# Side-chain changes in a minibinder against a DUF559 protein

The binder covers a largely helical surface of a DUF559 domain-containing protein from Alphaproteobacteria, where aromatic and aliphatic side chains lie among charged ones. Every structure and binding effect described here is predicted by computation rather than measured.

Target sequence: MPSPSTTHRSRELRRHMPPAEKAVWWHLRSPLFKPYQFRRQAPAGPYFADFISHRMSLVIEIDGDTHTAENDARRDAWFTARGYETLRIPNSDVYDCIDGVMETILARLRYIEQTKCLPRATPPQPSP

Starting 85-residue minibinder: GEEEEEVMDELIRELFALMKRHKGIPSKAKKAIHKTIFRDDDGISIKEMKRKLEKVLKKAGQREMLKDLRKVFKKIGKKMKEVNQ

Backbone model:
Amino acid sequence: MPSPSTTHRSRELRRHMPPAEKAVWWHLRSPLFKPYQFRRQAPAGPYFADFISHRMSLVIEIDGDTHTAENDARRDAWFTARGYETLRIPNSDVYDCIDGVMETILARLRYIEQTKCLPRATPPQPSP
Amino acid sequence: GEEEEEVMDELIRELFALMKRHKGIPSKAKKAIHKTIFRDDDGISIKEMKRKLEKVLKKAGQREMLKDLRKVFKKIGKKMKEVNQ
Repeated sequence: MPSPSTTHRSRELRRHMPPAEKAVWWHLRSPLFKPYQFRRQAPAGPYFADFISHRMSLVIEIDGDTHTAENDARRDAWFTARGYETLRIPNSDVYDCIDGVMETILARLRYIEQTKCLPRATPPQPSP
Repeated sequence: GEEEEEVMDELIRELFALMKRHKGIPSKAKKAIHKTIFRDDDGISIKEMKRKLEKVLKKAGQREMLKDLRKVFKKIGKKMKEVNQ
């Protein structure tokens, strides 16, 4: 049987994440992280979150070189006002030690579970 | 299928474990490794991934890591043959 058409493949190739984000996403889909229901490239008000868990009220940002401290502060305040915490991770940390990055994320999730007595999770509304 | 996806997941896990065991990998090489594993296009063959990773490690002078990389790919290739039988 012939392979899928070039037209179909070309359209799919234009929707991608940077490699550091893909590496983190690969781990967030694993059984260990699946219960936290992370979504990727999720709209949130005027922003897009690299990864967000509505169940845990946690945003994960994988920072490239283009972010400024001023823009980060405004964005973080917006999420904080709505009960979300932002965990910001440099690209270099992912490339240097992905295991350490994922351990940091897990430790934060465990802390949130212990301190906030989160209510029974409701599935978030899908974003277009 | 599902069995082939499990072998690819094992390969990715082994490659990350390999990167953890080897200290002193240049940041540029680490980035190139991630780009090879998580390419933009659909599906990289195991053979092509091996070839590209070997090139990255040779360019970076990572001789011991290159030896270990070859062992990982030999193990994974054997498992993929078992899945395809």

From the binder's first helix, Asp9, Ile12 and Arg13 meet target Trp26, Phe16 touches target His27 and Ile98, and Lys20 pairs with target Asp99. The second helix covers target Pro19, Tyr95 and Asp96, and the following loop reaches target Lys22, Ala23 and Trp26. Each mutant is made from and compared with the current lead, the best design so far, which at first is the starting design.

## 1. Ile12Glu

Binder Ile12, in the first helix, rests against target Trp26. The Ile12Glu mutant's predicted affinity is lower than that of the current lead, and the change is dropped. No reliable pose emerges, so the new contacts are unknown, but a carboxylate is probably a poor substitute for hydrocarbon beside an indole ring.

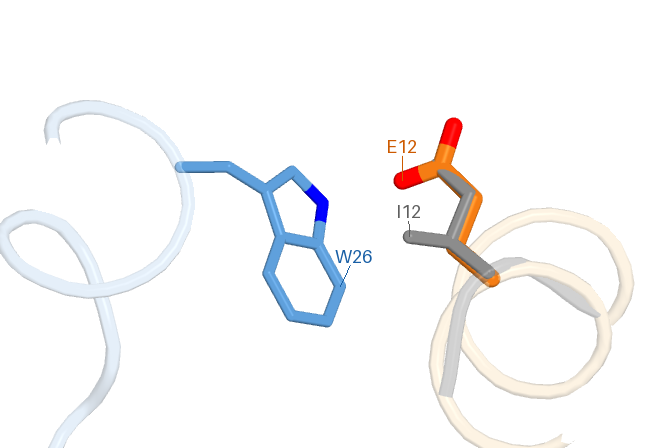
Ile12Glu laid onto the earlier pose near target Trp26, with the old side chain gray, the new one orange and the target blue. Here and below, any dashes link polar atoms that lie close in one sampled model; only those that persist from model to model count as bonds in the text.

## 2. Lys20Met+Asp40Asn

Binder Lys20 and the loop residue Asp40 form salt bridges with target Asp99 and Lys22, respectively. Lys20Met+Asp40Asn yields a binder expected to grip less firmly than the current lead, which stands. The mutant cannot be placed with confidence. Neutral side chains cannot make either salt bridge, a plausible cost that cannot be divided between the changes.

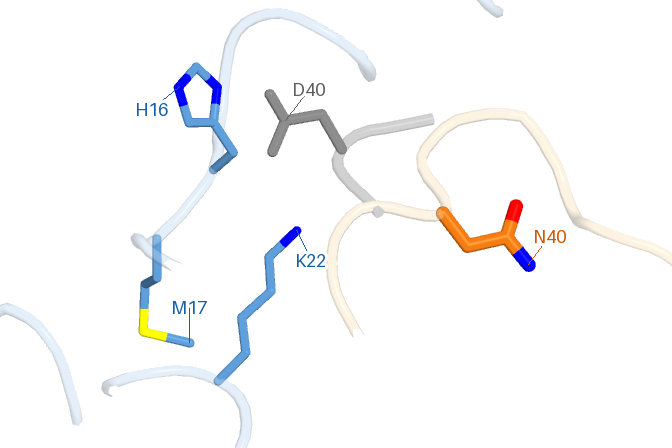
Asp40Asn laid onto the earlier pose, with target His16, Met17 and Lys22.

## 3. Phe38Tyr

Phe38, in the binder's loop, lies against target Lys22, Ala23 and Trp26. Following Phe38Tyr, modelled binding is reduced, so phenylalanine stays. The bound arrangement is uncertain, but the site may lack either room or a hydrogen-bonding partner for the added hydroxyl.

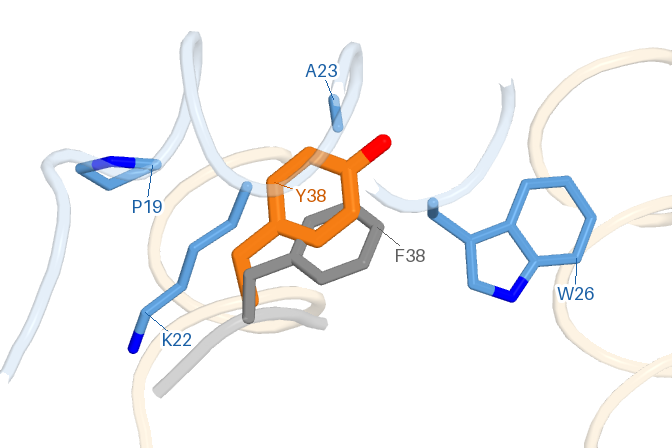
Phe38Tyr superimposed on the earlier pose, with target Pro19, Lys22, Ala23 and Trp26.

## 4. Lys31Glu+Asp40Glu

Binder Lys31, in the second helix, touches target Tyr95, while binder Asp40 pairs with target Lys22. The computed affinity of Lys31Glu+Asp40Glu is higher, and it becomes the current lead.

The pose shifts. Glu31 still touches target Tyr95, and Glu40 exchanges the salt bridge for contact with target His16 and a backbone hydrogen bond to target Lys22. The longer acid may seat the loop better, or the charge reversal may favor the new pose; neither change can be credited alone.

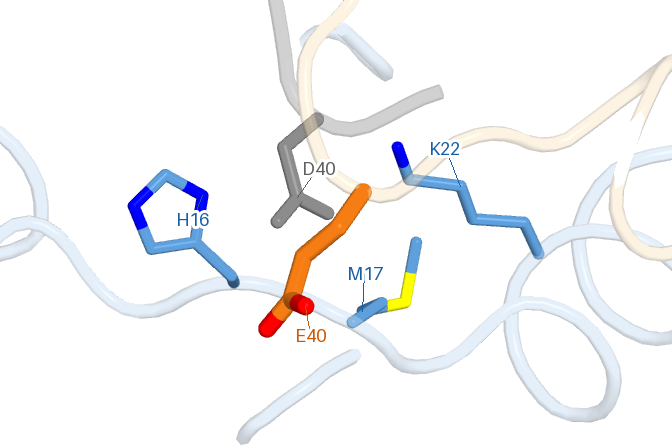
Asp40Glu beside target His16, Met17 and Lys22.

## 5. His34Tyr

Binder His34, also in the second helix, leans on target Tyr95. His34Tyr yields a binder predicted to hold about as firmly as the current lead, and it is not adopted. Tyr34 reaches target Ala23 as well as Tyr95, but target Asp96 loses its hydrogen bond from binder Ser27 and its packing with binder Lys30. The gain and losses may cancel.

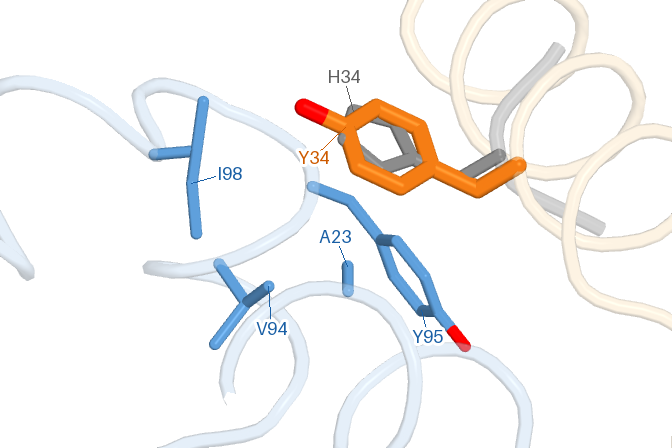
His34Tyr among target Ala23, Val94, Tyr95 and Ile98.

## 6. Lys20Arg

Lys20, in the binder's first helix, forms a salt bridge with target Asp99. Following Lys20Arg, predicted binding is enhanced, and the change is carried forward. Arg20 keeps the bridge and also packs against the aspartate. Its broad guanidinium group probably engages the carboxylate better than lysine's amine does.

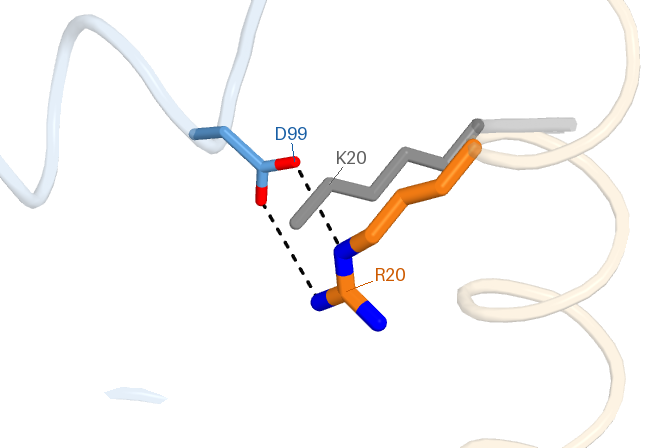
Lys20Arg beside target Asp99.

## 7. Phe16Tyr

In the current lead, Phe16 of the first helix contacts target Trp26, His27 and Ile98. The Phe16Tyr mutant's modelled affinity is far higher, and it takes over as the current lead. Tyr16 touches the same residues, so the contacts do not explain the large gain. A ring with a polar tip may simply suit this partly polar patch.

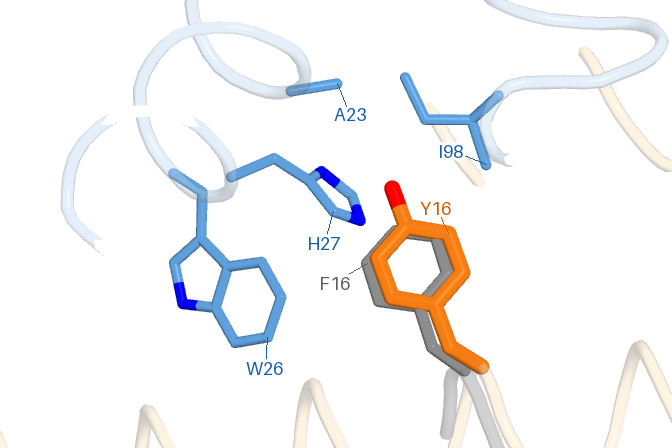
Phe16Tyr with target Ala23, Trp26, His27 and Ile98.

## 8. Arg39Leu+Glu40Val

Binder loop residues Arg39 and Glu40 both make backbone hydrogen bonds to target Lys22, and Glu40 now lies against target Pro18 and Pro19. Arg39Leu+Glu40Val yields a binder computed to grip less firmly than the current lead, and it is set aside.

Neither new residue keeps a lasting contact. Binder Asp41 gains a salt bridge with target Lys22, but binder Lys35 and Phe38 lose touch with target Tyr95 and Pro19, respectively. The hydrophobic pair appears to rearrange the loop.

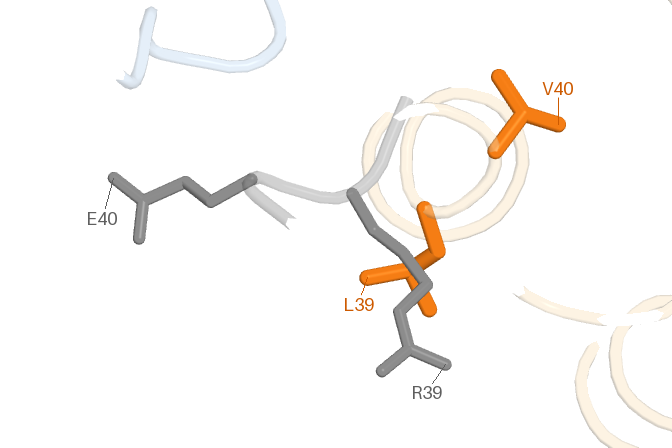
Arg39Leu+Glu40Val, with the old binder laid onto the new pose and no target residue near enough to draw.

## 9. Arg20Met+Glu40Asp

Binder Arg20 pairs with target Asp99, and binder Glu40 meets target Pro18, Pro19 and Lys22. Following Arg20Met+Glu40Asp, predicted binding is greatly reduced, and the current lead stands. Met20 finds no stable partner, and Asp40 only grazes target Lys22. The missing positive charge and the shorter acid could both contribute.

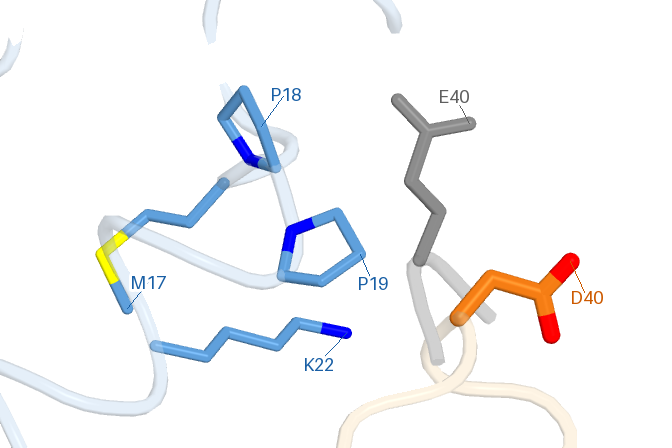
Glu40Asp with target Met17, Pro18, Pro19 and Lys22.

## 10. Asp9Asn

Asp9, in the binder's first helix, hydrogen-bonds to target Trp26 and forms a salt bridge with target Arg29. The Asp9Asn mutant's expected affinity is about the same as the current lead's, so aspartate remains. Asn9 keeps the hydrogen bond without the salt bridge, suggesting that this charge pair adds little.

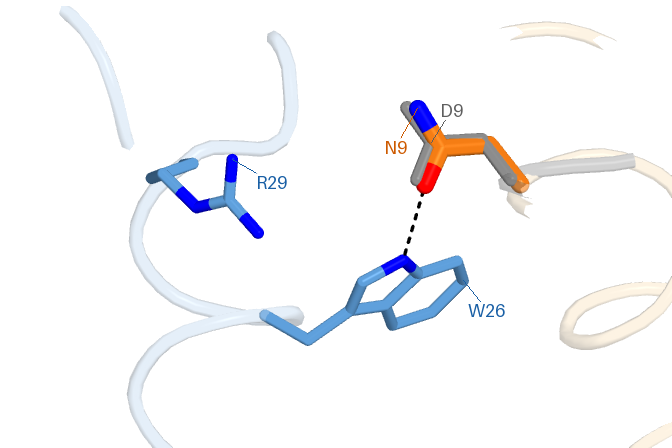
Asp9Asn beside target Trp26 and Arg29.

## 11. Arg13Thr+Tyr16Glu

Binder Arg13 lies against target Trp26, and Tyr16, a helical turn away, contacts target Trp26, His27 and Ile98. Arg13Thr+Tyr16Glu yields a binder predicted to hold far less firmly than the current lead, and it is discarded. Thr13 still touches the tryptophan, whereas Glu16 merely brushes target His27 and Ile98. Loss of the aromatic ring is a likely factor, although neither change is tested alone.

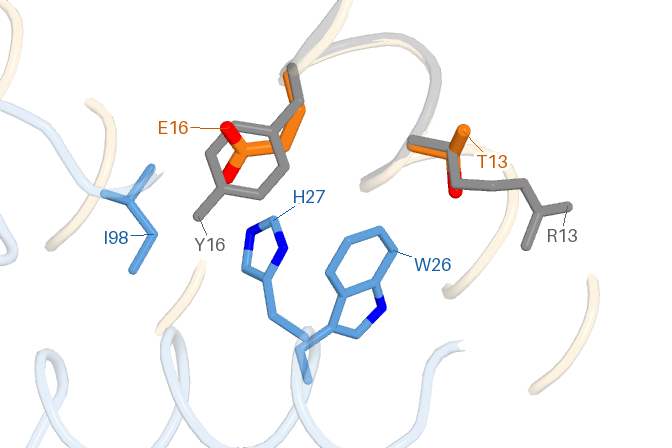
Arg13Thr+Tyr16Glu near target Trp26, His27 and Ile98, with the old binder laid onto the new pose.

## 12. Phe38Val

Binder Phe38 now sits against target Pro19, Lys22, Ala23 and Trp26. Following Phe38Val, computed binding falls sharply, and the current lead is retained.

Val38 keeps the other neighbors but no longer reaches target Trp26. Binder Asp9 and Ser27 lose their hydrogen bonds to target Trp26 and Asp96, and binder Lys35 leaves target Tyr95. Binder His34 gains contact with target Ile98 and a hydrogen bond to the backbone of target Tyr95, evidently too little to compensate. Together with Phe38Tyr, this suggests a site that needs both reach and a nonpolar tip.

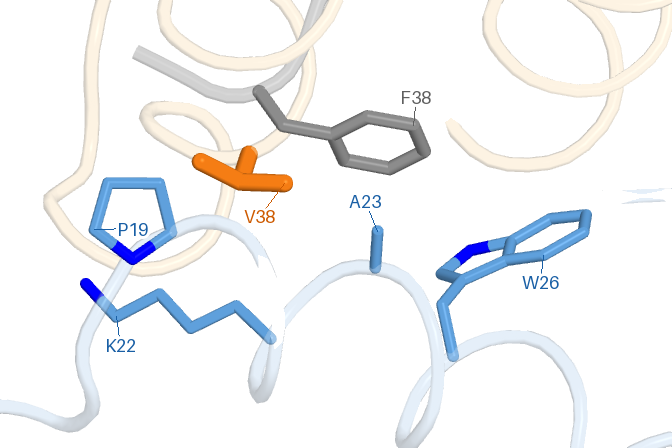
Phe38Val with target Pro19, Lys22, Ala23 and Trp26.

## 13. Ser27Asn

Ser27, in the binder's second helix, hydrogen-bonds to target Asp96. The Ser27Asn mutant's predicted affinity roughly matches that of the current lead, and serine stays. Asn27 rests against the aspartate without the hydrogen bond, so that bond seems either minor or replaceable by packing.

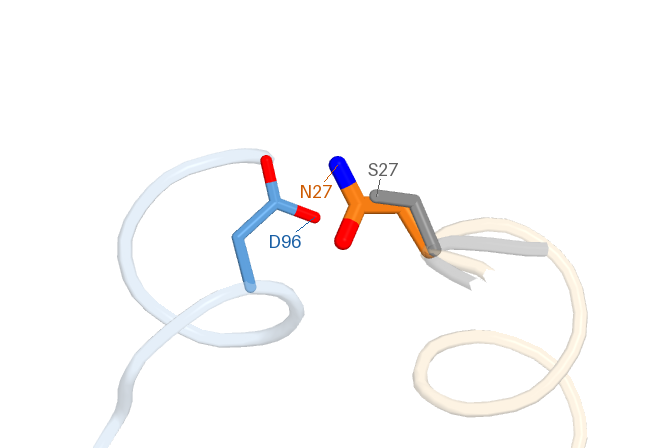
Ser27Asn beside target Asp96.

## 14. Arg39His

Binder Arg39 hydrogen-bonds to target Lys22 through the loop's backbone. Arg39His yields a binder modelled to grip about as firmly as the current lead, and it is not carried forward. His39 preserves the bond, consistent with a position where main-chain placement matters more than the arginine itself.

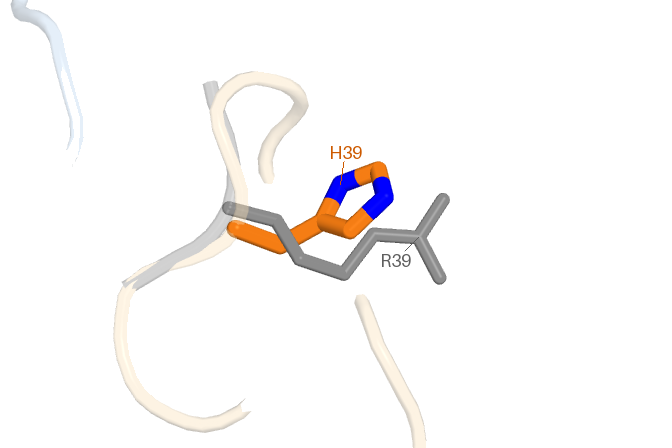
Arg39His, with no target residue close enough to be shown.

## 15. Arg20Tyr+His34Tyr

Binder Arg20 pairs with target Asp99, and binder His34 touches target Tyr95. Following Arg20Tyr+His34Tyr, expected binding is much weaker, and neither change is kept. No dependable pose is available to interpret. Because His34Tyr alone is about neutral in an earlier lead, suspicion falls on the loss of arginine's charge, though the changes may interact.

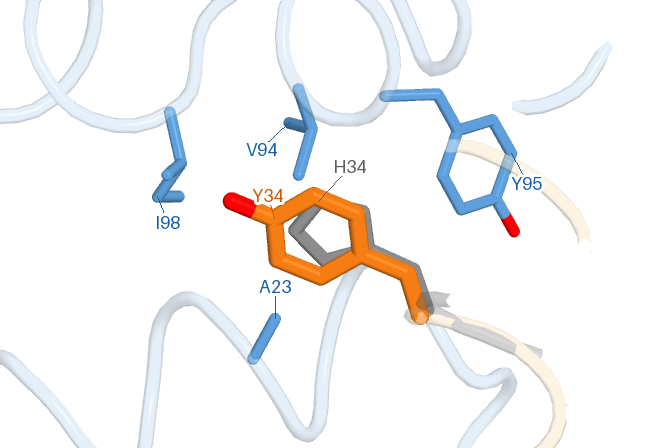
His34Tyr with target Ala23, Val94, Tyr95 and Ile98.

## 16. His34Tyr+Glu40Ala

Binder His34 contacts target Tyr95, while binder Glu40 meets target Pro18, Pro19 and Lys22. The computed affinity of His34Tyr+Glu40Ala is far lower than that of the current lead, which stands. The mutant's position on the target is unresolved. Alanine may be too short to pack against the prolines, but a cost from Tyr34 in this setting cannot be excluded.

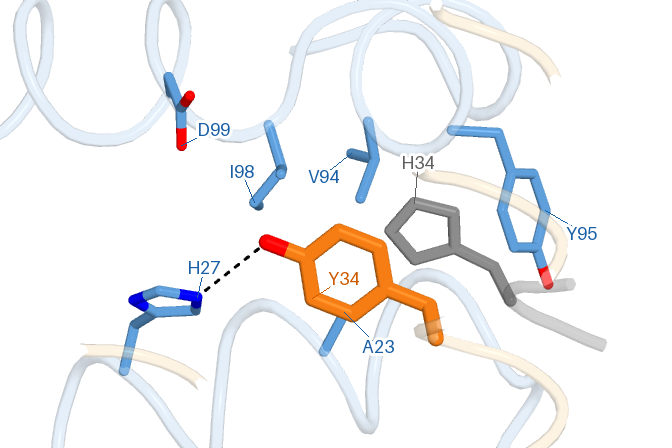
His34Tyr with target Ala23, His27, Val94, Tyr95, Ile98 and Asp99.

## The resulting design and the target's preferences

The best design overall is mutant 7, which carries Phe16Tyr+Lys20Arg+Lys31Glu+Asp40Glu relative to the start. It is predicted to bind far better than the starting design, and its interface is modelled with confidence.

Final sequence: GEEEEEVMDELIRELYALMRRHKGIPSKAKEAIHKTIFREDDGISIKEMKRKLEKVLKKAGQREMLKDLRKVFKKIGKKMKEVNQ

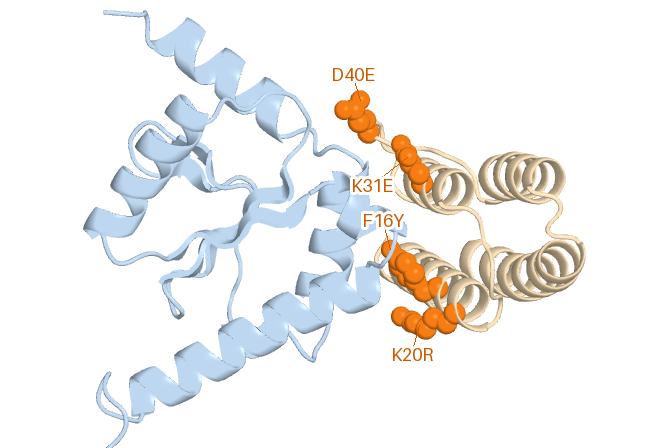
The final complex, with the target pale blue, the binder pale orange and the side chains that differ from the start as orange spheres.

The predictions favor a binder that surrounds target Trp26, with a hydrophobic residue such as isoleucine at binder position 12, tyrosine at 16 and phenylalanine at 38. The aromatic sites differ: an added hydroxyl improves modelled binding at 16 and weakens it at 38. Around this core, they favor arginine at 20, facing target Asp99, and glutamate at 40, beside target Pro18, Pro19 and Lys22. The evidence for binder Glu40, as for Glu31 against target Tyr95, comes only from paired changes.

Binder positions 9, 27, 34 and 39 each tolerate the single change tried. The predictions argue against placing an acid at 12 or shrinking the side chain at 38. On the less direct evidence of double mutants, they also disfavor removing the ring at 16, neutralizing position 20 and shortening the side chain at 40.